A tyrosine, the only aromatic residue at the site, lies on a strand of the target, the alkaline shock family protein YloU from Actinomycetes. From there a short proline-rich loop leads into a helix, and a second strand, carrying several hydrophobic side chains, completes the surface. The starting design was a 71-residue minibinder.

Target sequence: MTSAATELAGVTARPEATELPGATTIDERVVRRIAARAATEVAGVEPDVRVRAEVVGTGATLHVRLPVRYPSPVARVTDACRAHLIARTEALTGLTVPRVDIEVSAMVPEPPERRVR

Starting binder sequence: QLSAKEIAVHIQNDIRELLFKDGKWDRKKIKAFLRGEKAPGPNYRLAEFKDMSDEELDKLVDEAIEELNAQ

A model of the two together, with the target as the first chain:
């Protein structure tokens, strides 16, 4: 591997059509999609999760609208969701997530159902 | 959208310690919670009823408290 990982500092007459976007900026839409997917993986979270991400430097603040299954213990669901989406987002993007604001958009009643065996 | 009875169950099971003190349910805090106002309590805000009119919300709060007191 030629030191591409070593950040070759070339002084070139040619401008940088070759910038490495992952090294200088993270697209907030990528962060949003990662976090939204992670939130749906948490038990008690309904599928229609919406996330906004604000990336400043190496940090991201997440604003999450979370539909939660009733009668799940909502505080436990939101705690689990917060922990999980921080871990997944940091792992996949390299950003730090120091703050997650959660709004519960709905508490969704679940009909009794026997499909789970 | 949850009914007053379902809201009472949620409050009783999830956030009772924040809204019930000295043998009484705190109506002002319950209304603030249902409106989604920032409170020092739960680690989330509820947005389900944020667009409800004040009259509808007051009725819902009163019905929820009635359910809470019946339990």
């Amino acid at each position: 591997m030629t030191s591409a990982a070593t950040e070759l500092a070339g002084v070139t007459a040619r401008p940088e059509a070759t910038e490495l976007p992952g090294a200088t900026t993270i697209d907030e839409r990528v962060v949003r999609r990662i976090a939204a997917r992670a939130a749906t993986e948490v038990a008690g979270v309904e599928p229609d999760v919406r996330v906004r991400a604000e990336v400043v430097g190496t940090g991201a603040t997440l604003h999450v609208r979370l539909p939660v299954r009733y009668p799940s213990p909502v505080a436990r669901v939101t705690d689990a969701c917060r922990a999980h989406l921080i871990a997944r987002t940091e792992a996949l993007t390299g950003l730090t997530v120091p703050r997650v604001d959660i709004e519960v958009s709905a508490m969704v009643p679940e009909p009794p159902e026997r499909r789970v065996r | 959208q949850l009914s007053a009875k379902e809201i009472a169950v949620h409050i009783q099971n999830d956030i009772r310690e924040l809204l019930f003190k000295d043998g009484k349910w705190d109506r002002k805090k319950i209304k603030a919670f249902l409106r989604g106002e920032k409170a020092p309590g739960p680690n989330y805000r509820l947005a389900e009823f944020k667009d409800m009119s004040d009259e509808e919300l007051d009725k819902l709060v009163d019905e929820a408290i009635e359910e809470l007191n019946a339990q």

All structures and effects here were computed, with each outcome decided by how a model rated the predicted interface and none by experiment.

The binder initially met the target in two places. Its N-terminal segment and first helix presented Leu2, Glu6, His10 and Asp14 to the region around the target's Tyr70, Val74 and Met107. A binder loop, from Asn43 to Glu48, reached the target helix and ran alongside the strand that begins near Ile102. Throughout, residues numbered 65 or above belong to the target and the rest to the binder. Each mutant was made from the baseline, the best design up to that point, and compared with it.

Changing histidine 10 to valine together with tyrosine 44 to methionine was predicted to weaken binding greatly. His10 had rested against the target's Val74 and Met107, while Tyr44 lay among Val74, Ala75, Thr78, Ile102 and Val104, between helix and strand. The model could not place this mutant with confidence. Both mutations removed a flat ring from a mostly nonpolar surface, and either might have been responsible.

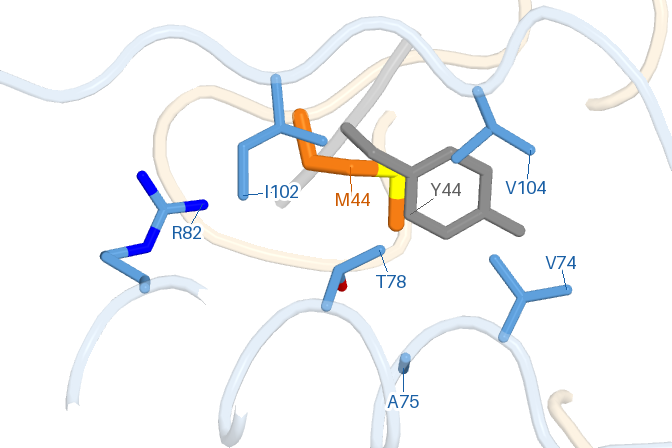
Tyrosine 44 to methionine, with the old side chain in gray, the new one in orange and target residues, including Val74, Thr78, Ile102 and Val104, in blue. Each close-up shows one of several predicted models, with close polar atoms joined by dashes; the description keeps to bonds found in a majority of the models.

With leucine 2 to glutamine and glutamate 6 to aspartate, predicted binding was weaker. Leu2 had touched the target's Tyr70, Met107 and Pro109, and Glu6 had met Tyr70 through packing and a backbone hydrogen bond. No reliable pose emerged. A polar amide and a shorter acid may have covered this hydrophobic patch less well.

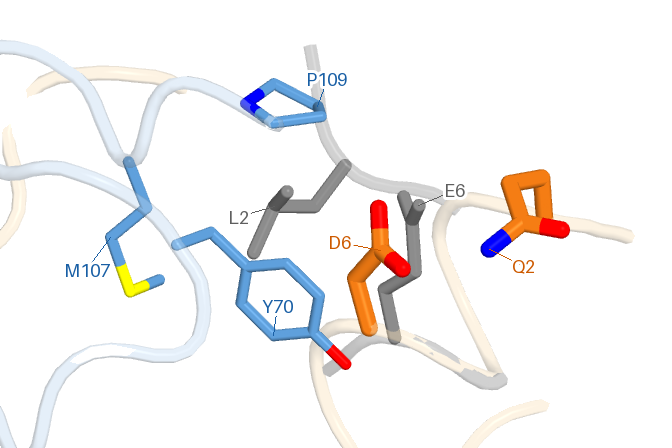
Leucine 2 to glutamine and glutamate 6 to aspartate, overlaid on the baseline pose beside the target's Tyr70, Met107 and Pro109.

Valine 9 to alanine, paired with glutamate 48 to valine, left predicted binding about the same. Position 9 only grazed the target's Tyr70 in either form. Glu48 had packed on Ala106 and hydrogen-bonded to the Met107 backbone, whereas Val48 contacted Val104, Ala106 and Met107 and formed a backbone hydrogen bond with Val104. Binder Asn43 lost its bond to Thr78. Gains and losses apparently balanced, and the baseline was kept.

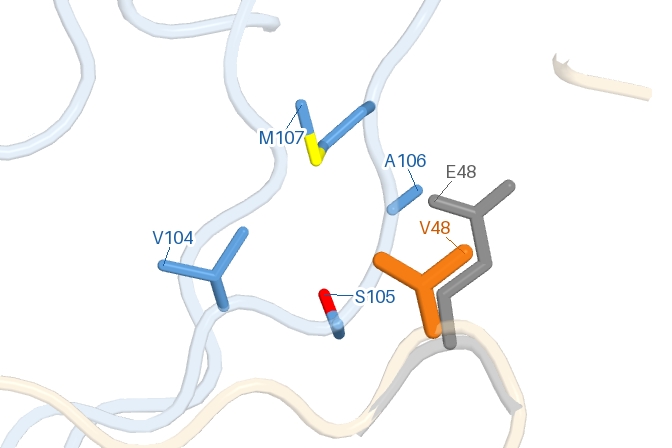
Glutamate 48 to valine beside the target strand from Val104 to Met107.

Isoleucine 15 to valine made no appreciable difference to predicted binding and was not retained. Neither side chain at this first-helix position kept contact with the target. Binder Lys38 was no longer close to the similarly charged Arg99, but this brought no evident benefit.

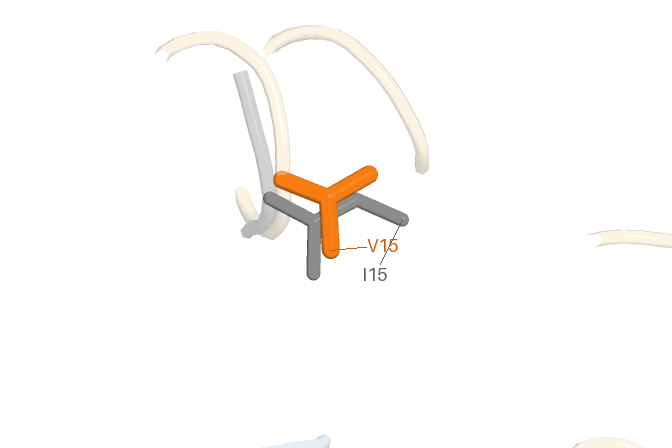
Isoleucine 15 to valine, with no target residue near enough to be drawn.

After glutamate 17 to lysine, the binder was much less likely to bind, by the model. Glu17, also in the first helix, had made no lasting contact with the target, yet the mutant had no dependable pose. The contacts did not explain the loss.

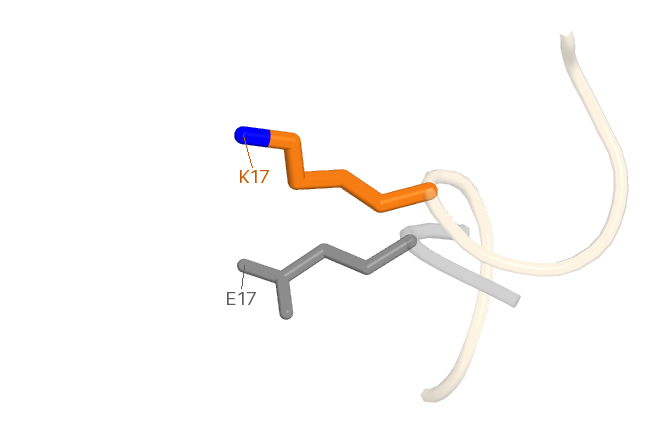
Glutamate 17 to lysine, overlaid on the baseline pose, with no target residue close by.

Alanine 64 to valine was predicted to strengthen binding, and this mutant became the baseline. Position 64, in the third helix, stayed clear of the target, but the contacts of the first helix shifted. Ile7 gained the target's Met107, and His10 left Val74 to pack on Tyr70 and hydrogen-bond to the Pro71 backbone, while Glu6 lost its hold on Tyr70. The larger side chain may have adjusted packing within the binder and so reseated that helix.

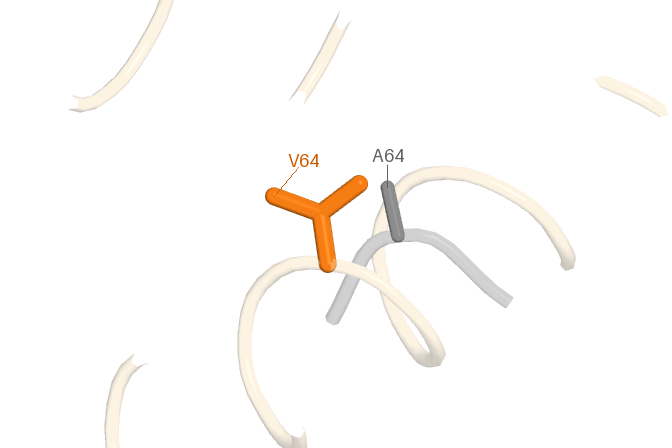
Alanine 64 to valine, with no target residue within drawing distance.

Predicted binding was far weaker with leucine 2 to phenylalanine and aspartate 14 to glutamate. Leu2 had lain against the target's Tyr70 and Pro109. Asp14 had packed on Pro73 and Val74 and hydrogen-bonded to the backbone of Val74 and Ala75, where the target helix begins. The first turn of a helix has unpaired amide groups that suit a carboxylate. Lengthening the acid may have spoiled this cap, though the bulkier residue 2 could also have contributed, and the pose was too uncertain to tell.

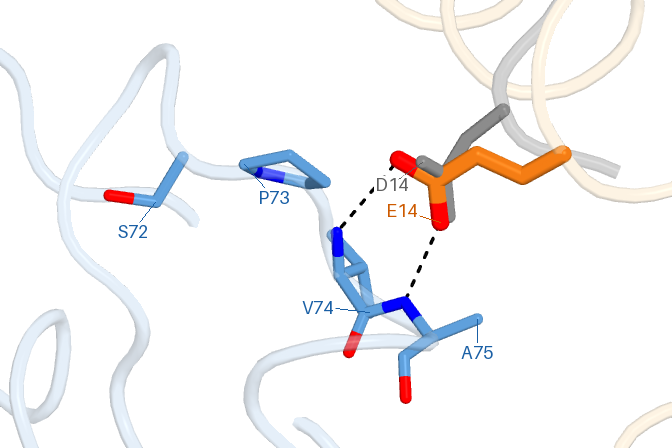
Aspartate 14 to glutamate beside the target's Ser72, Pro73, Val74 and Ala75.

The combination of leucine 2 to valine and glutamate 48 to aspartate also weakened predicted binding sharply, leaving no trustworthy pose. Each mutation kept the chemistry of its side chain but shortened it. Val2 may have fallen short of the target's Tyr70 and Pro109, or Asp48 of the Met107 backbone that Glu48 had bonded.

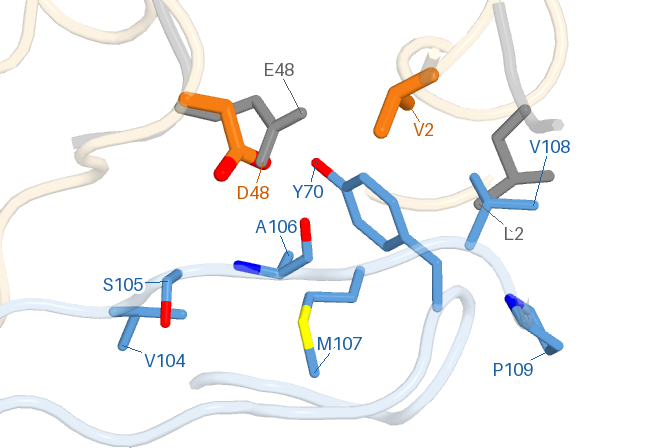
Leucine 2 to valine and glutamate 48 to aspartate, with the target's Tyr70 and the stretch from Val104 to Pro109.

A mutant carrying aspartate 14 to tyrosine and alanine 47 to arginine was far less likely to bind, by the model. Tyrosine removed the carboxylate from the start of the target helix. Ala47 had packed on the target's Glu103 and paired its backbone with Val104. Arginine could in principle attract Glu103, but the model found no convincing pose, and the effects of the two larger side chains could not be separated.

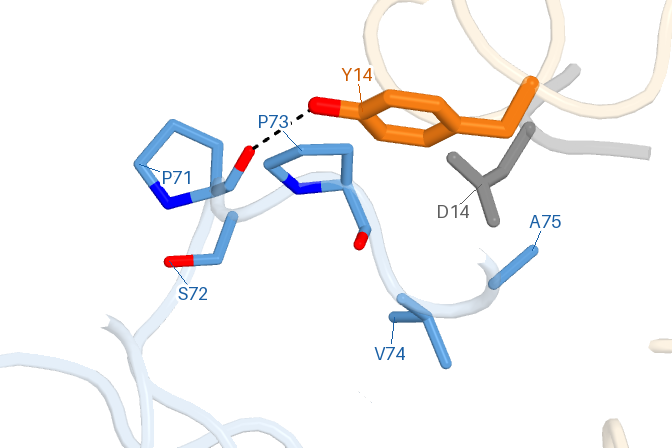
Aspartate 14 to tyrosine beside target residues Pro71 to Ala75.

Glutamine 1 to proline with isoleucine 11 to leucine gave stronger predicted binding, and both mutations were carried forward. Position 1 had no steady contact before or after. Ile11 had touched the target's Val74 and Met107, while Leu11 kept only Val74, and His10 also lost Met107. The contacts therefore did not account for the gain. Leucine generally suits a helix better than isoleucine, which may have helped.

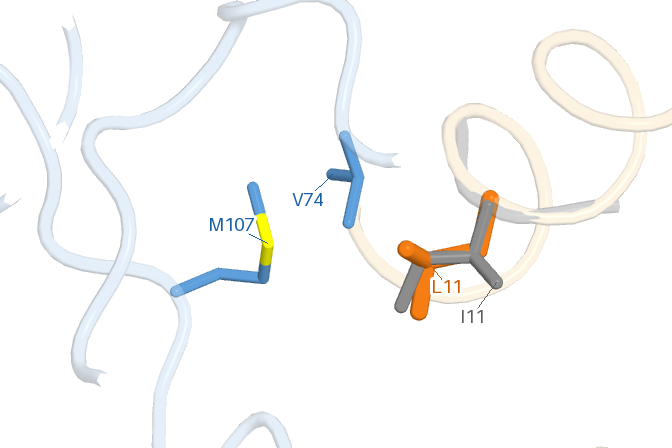
Isoleucine 11 to leucine beside the target's Val74 and Met107.

Isoleucine 15 to valine, this time with tyrosine 44 to phenylalanine, was predicted to weaken binding severely. Tyr44 had filled the space between the target's helix and strand, and the mutant could not be placed reliably. The changes were small, a methyl group removed at one position and a hydroxyl at the other, and Val15 alone had been neutral in an earlier baseline. The cause remained unclear.

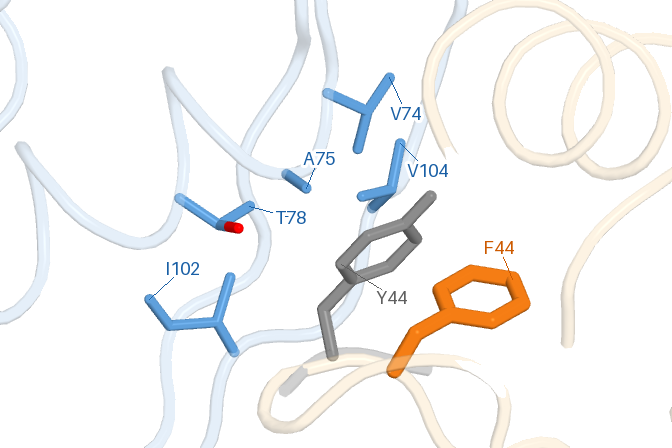
Tyrosine 44 to phenylalanine among the target's Val74, Ala75, Thr78, Ile102 and Val104.

When glutamine 12 to leucine accompanied tyrosine 44 to phenylalanine, predicted binding was stronger, and the pair entered the baseline. Phe44 still packed on the target's Val74, Thr78, Ile102 and Val104, giving up only Ala75. The hydroxyl was thus dispensable, and its removal could not by itself explain the preceding result. Position 12 did not engage the target in either form, so any contribution from leucine was presumably indirect.

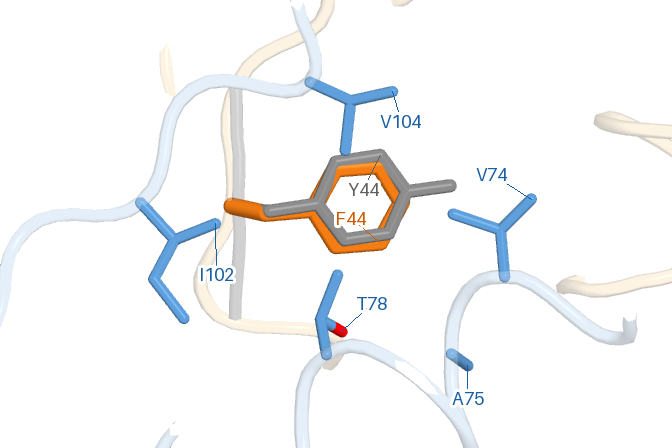
Tyrosine 44 to phenylalanine in the mutant containing Leu12, with the target's Val74, Thr78, Ile102 and Val104.

Leucine 2 to alanine plus alanine 47 to aspartate made predicted binding much weaker. Alanine offered little to cover the target's Tyr70 and Pro109, and aspartate put a negative charge where Ala47 had touched Glu103. Either could have mattered, but without a credible pose both explanations remained inferences.

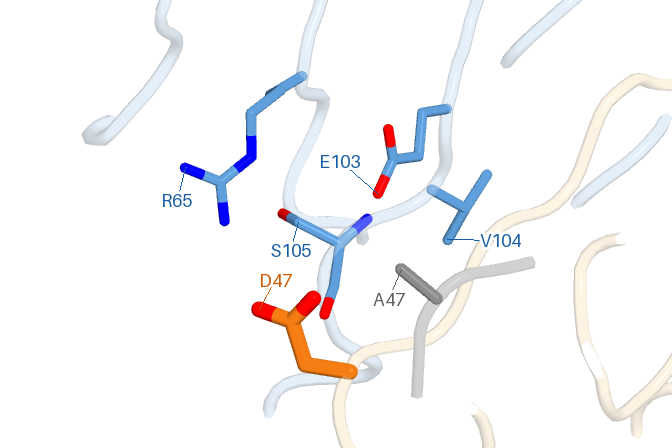
Alanine 47 to aspartate, overlaid on the baseline pose near the target's Arg65, Glu103, Val104 and Ser105.

Introducing glutamate 17 to lysine with proline 42 to leucine was predicted to strengthen binding, and both were kept. Neither position held a contact with the target, but neighboring binder Asn43 regained a hydrogen bond to the target's Asp79. Removing proline may have let the loop settle differently. Lys17 alone had been very unfavorable in the starting design, so its effect seemed to depend on the surrounding sequence.

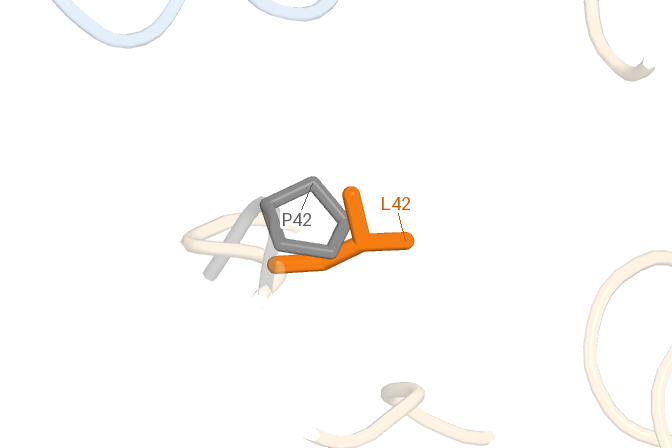
Proline 42 to leucine, with no target residue close enough to appear.

On its own, aspartate 14 to glutamate was predicted to weaken binding greatly. Glu14 still touched the target's Val74 and bonded to its backbone, but lost the hydrogen bond to Ala75 and the packing on Pro73. Elsewhere, binder Leu2 gained contacts with Met107 and Ile7 with Ala106, while His10 lost its bond to Pro71, Leu11 a contact with Met107, and Asn43 its bond to Asp79. One extra methylene was enough, suggesting that the cap required the exact reach of aspartate.

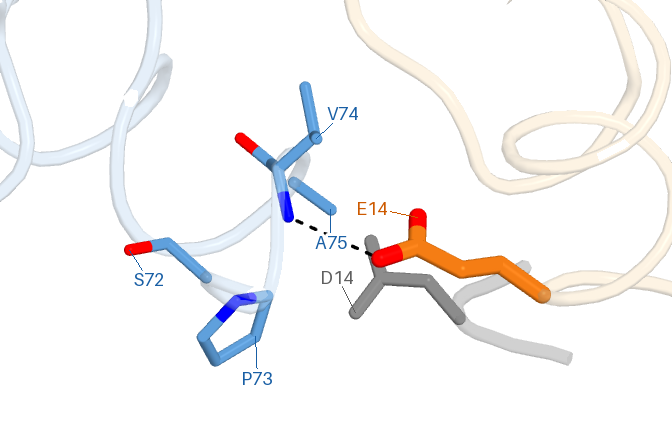
The single mutation aspartate 14 to glutamate, with target residues Ser72 to Ala75.

With phenylalanine 44 to tyrosine and glutamate 48 to leucine, the binder was more likely to bind, by the model, and this became the baseline. Tyr44 touched the same target residues as Phe44, which by then again reached Ala75. Leu48 gave up the hydrogen bond to the Met107 backbone and packed on Ser105 and Ala106, and binder His10 recovered Met107. Nonpolar packing along the strand may have helped, although valine at 48 had brought no net gain in its own mutant, and neither mutation was tested alone.

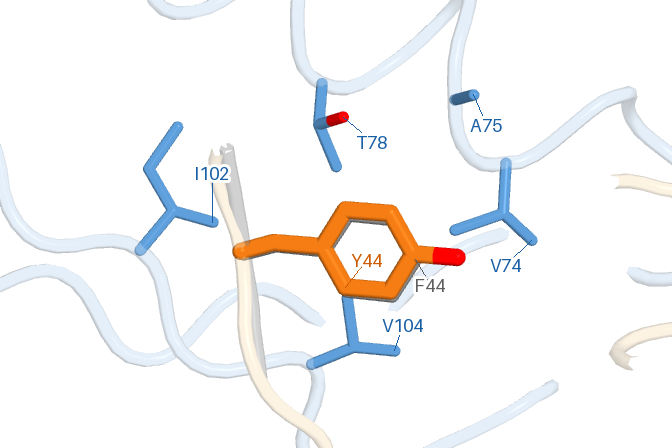
Phenylalanine 44 to tyrosine among the target's Val74, Ala75, Thr78, Ile102 and Val104.

Histidine 10 to leucine and arginine 45 to alanine together produced far weaker predicted binding. His10 had packed on the target's Tyr70, Pro71 and Met107 and hydrogen-bonded to the backbone of Pro71 and Ser72, which a leucine side chain cannot do. Arg45 had paired its backbone with Ile102 and Val104 and laid its side chain against Glu103. Alanine could keep the pairing in principle, but not the positive charge. No confident placement was available to distinguish these losses.

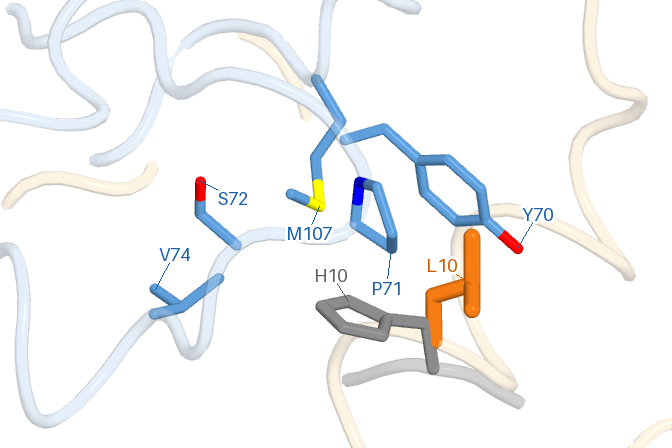
Histidine 10 to leucine, overlaid on the baseline pose beside the target's Tyr70, Pro71, Ser72 and Met107.

Tyrosine 44 to alanine with arginine 45 to tryptophan was predicted to weaken binding drastically, and the pose was again uncertain. Alanine would leave the space beside the target's Val74, Thr78, Ile102 and Val104 largely empty, while tryptophan set a bulky, uncharged ring beside Glu103. Either could have unseated the loop.

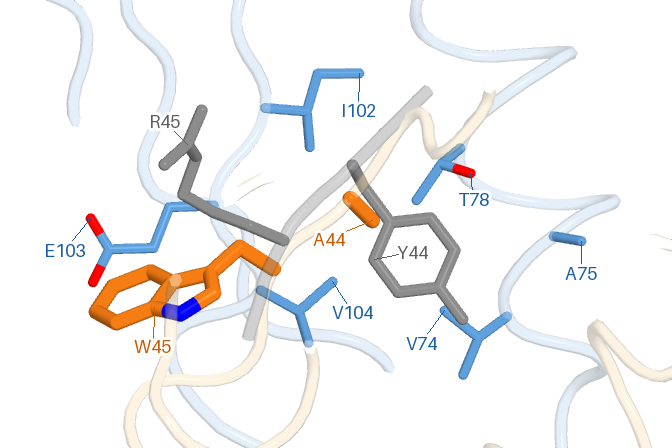
Tyrosine 44 to alanine and arginine 45 to tryptophan, with the target's Val74, Thr78, Ile102, Glu103 and Val104.

The best design overall was the mutant that restored Tyr44 and introduced Leu48. It differed from the start by Pro1, Leu11, Leu12, Lys17, Leu42, Leu48 and Val64. Its interface was modelled with confidence, and its predicted binding was far stronger than that of the starting design.

Final binder sequence: PLSAKEIAVHLLNDIRKLLFKDGKWDRKKIKAFLRGEKAPGLNYRLALFKDMSDEELDKLVDEVIEELNAQ

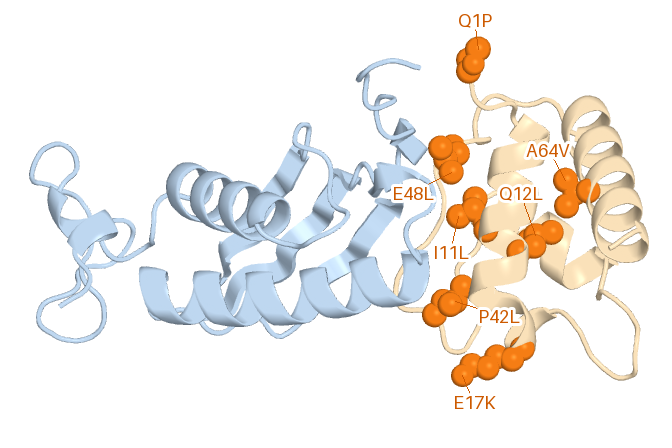
The final complex, with the target in pale blue, the binder in pale orange and side chains that differ from the start as orange spheres.

The predictions favored a binder that caps the target helix and pairs with its strand. The clearest requirement was aspartate at binder position 14, bonded to the backbone of Val74 and Ala75, where even glutamate was a poor substitute. Position 44 suited an aromatic ring, tyrosine or phenylalanine, between the helix and Ile102 and Val104. Beside it, Asn43 bonded to the target's Asp79 and Arg82, Arg45 and Ala47 supplied backbone pairing, and Leu46 and Leu48 packed along the strand. Around the target's Tyr70 and Met107, the model favored leucine at 2, hydrophobic residues at 7 and 11, and a histidine at 10 able both to pack and to hydrogen-bond.

The changes to avoid, by these predictions, were lengthening the acid at 14, replacing Leu2 or Arg45, making position 10 purely aliphatic, removing the ring at 44 and putting a charged side chain at 47. All but the first were seen only in double mutants and are less certain. Several gains involved positions away from the target, so the residues that support the binder's helices and loop also appeared to matter.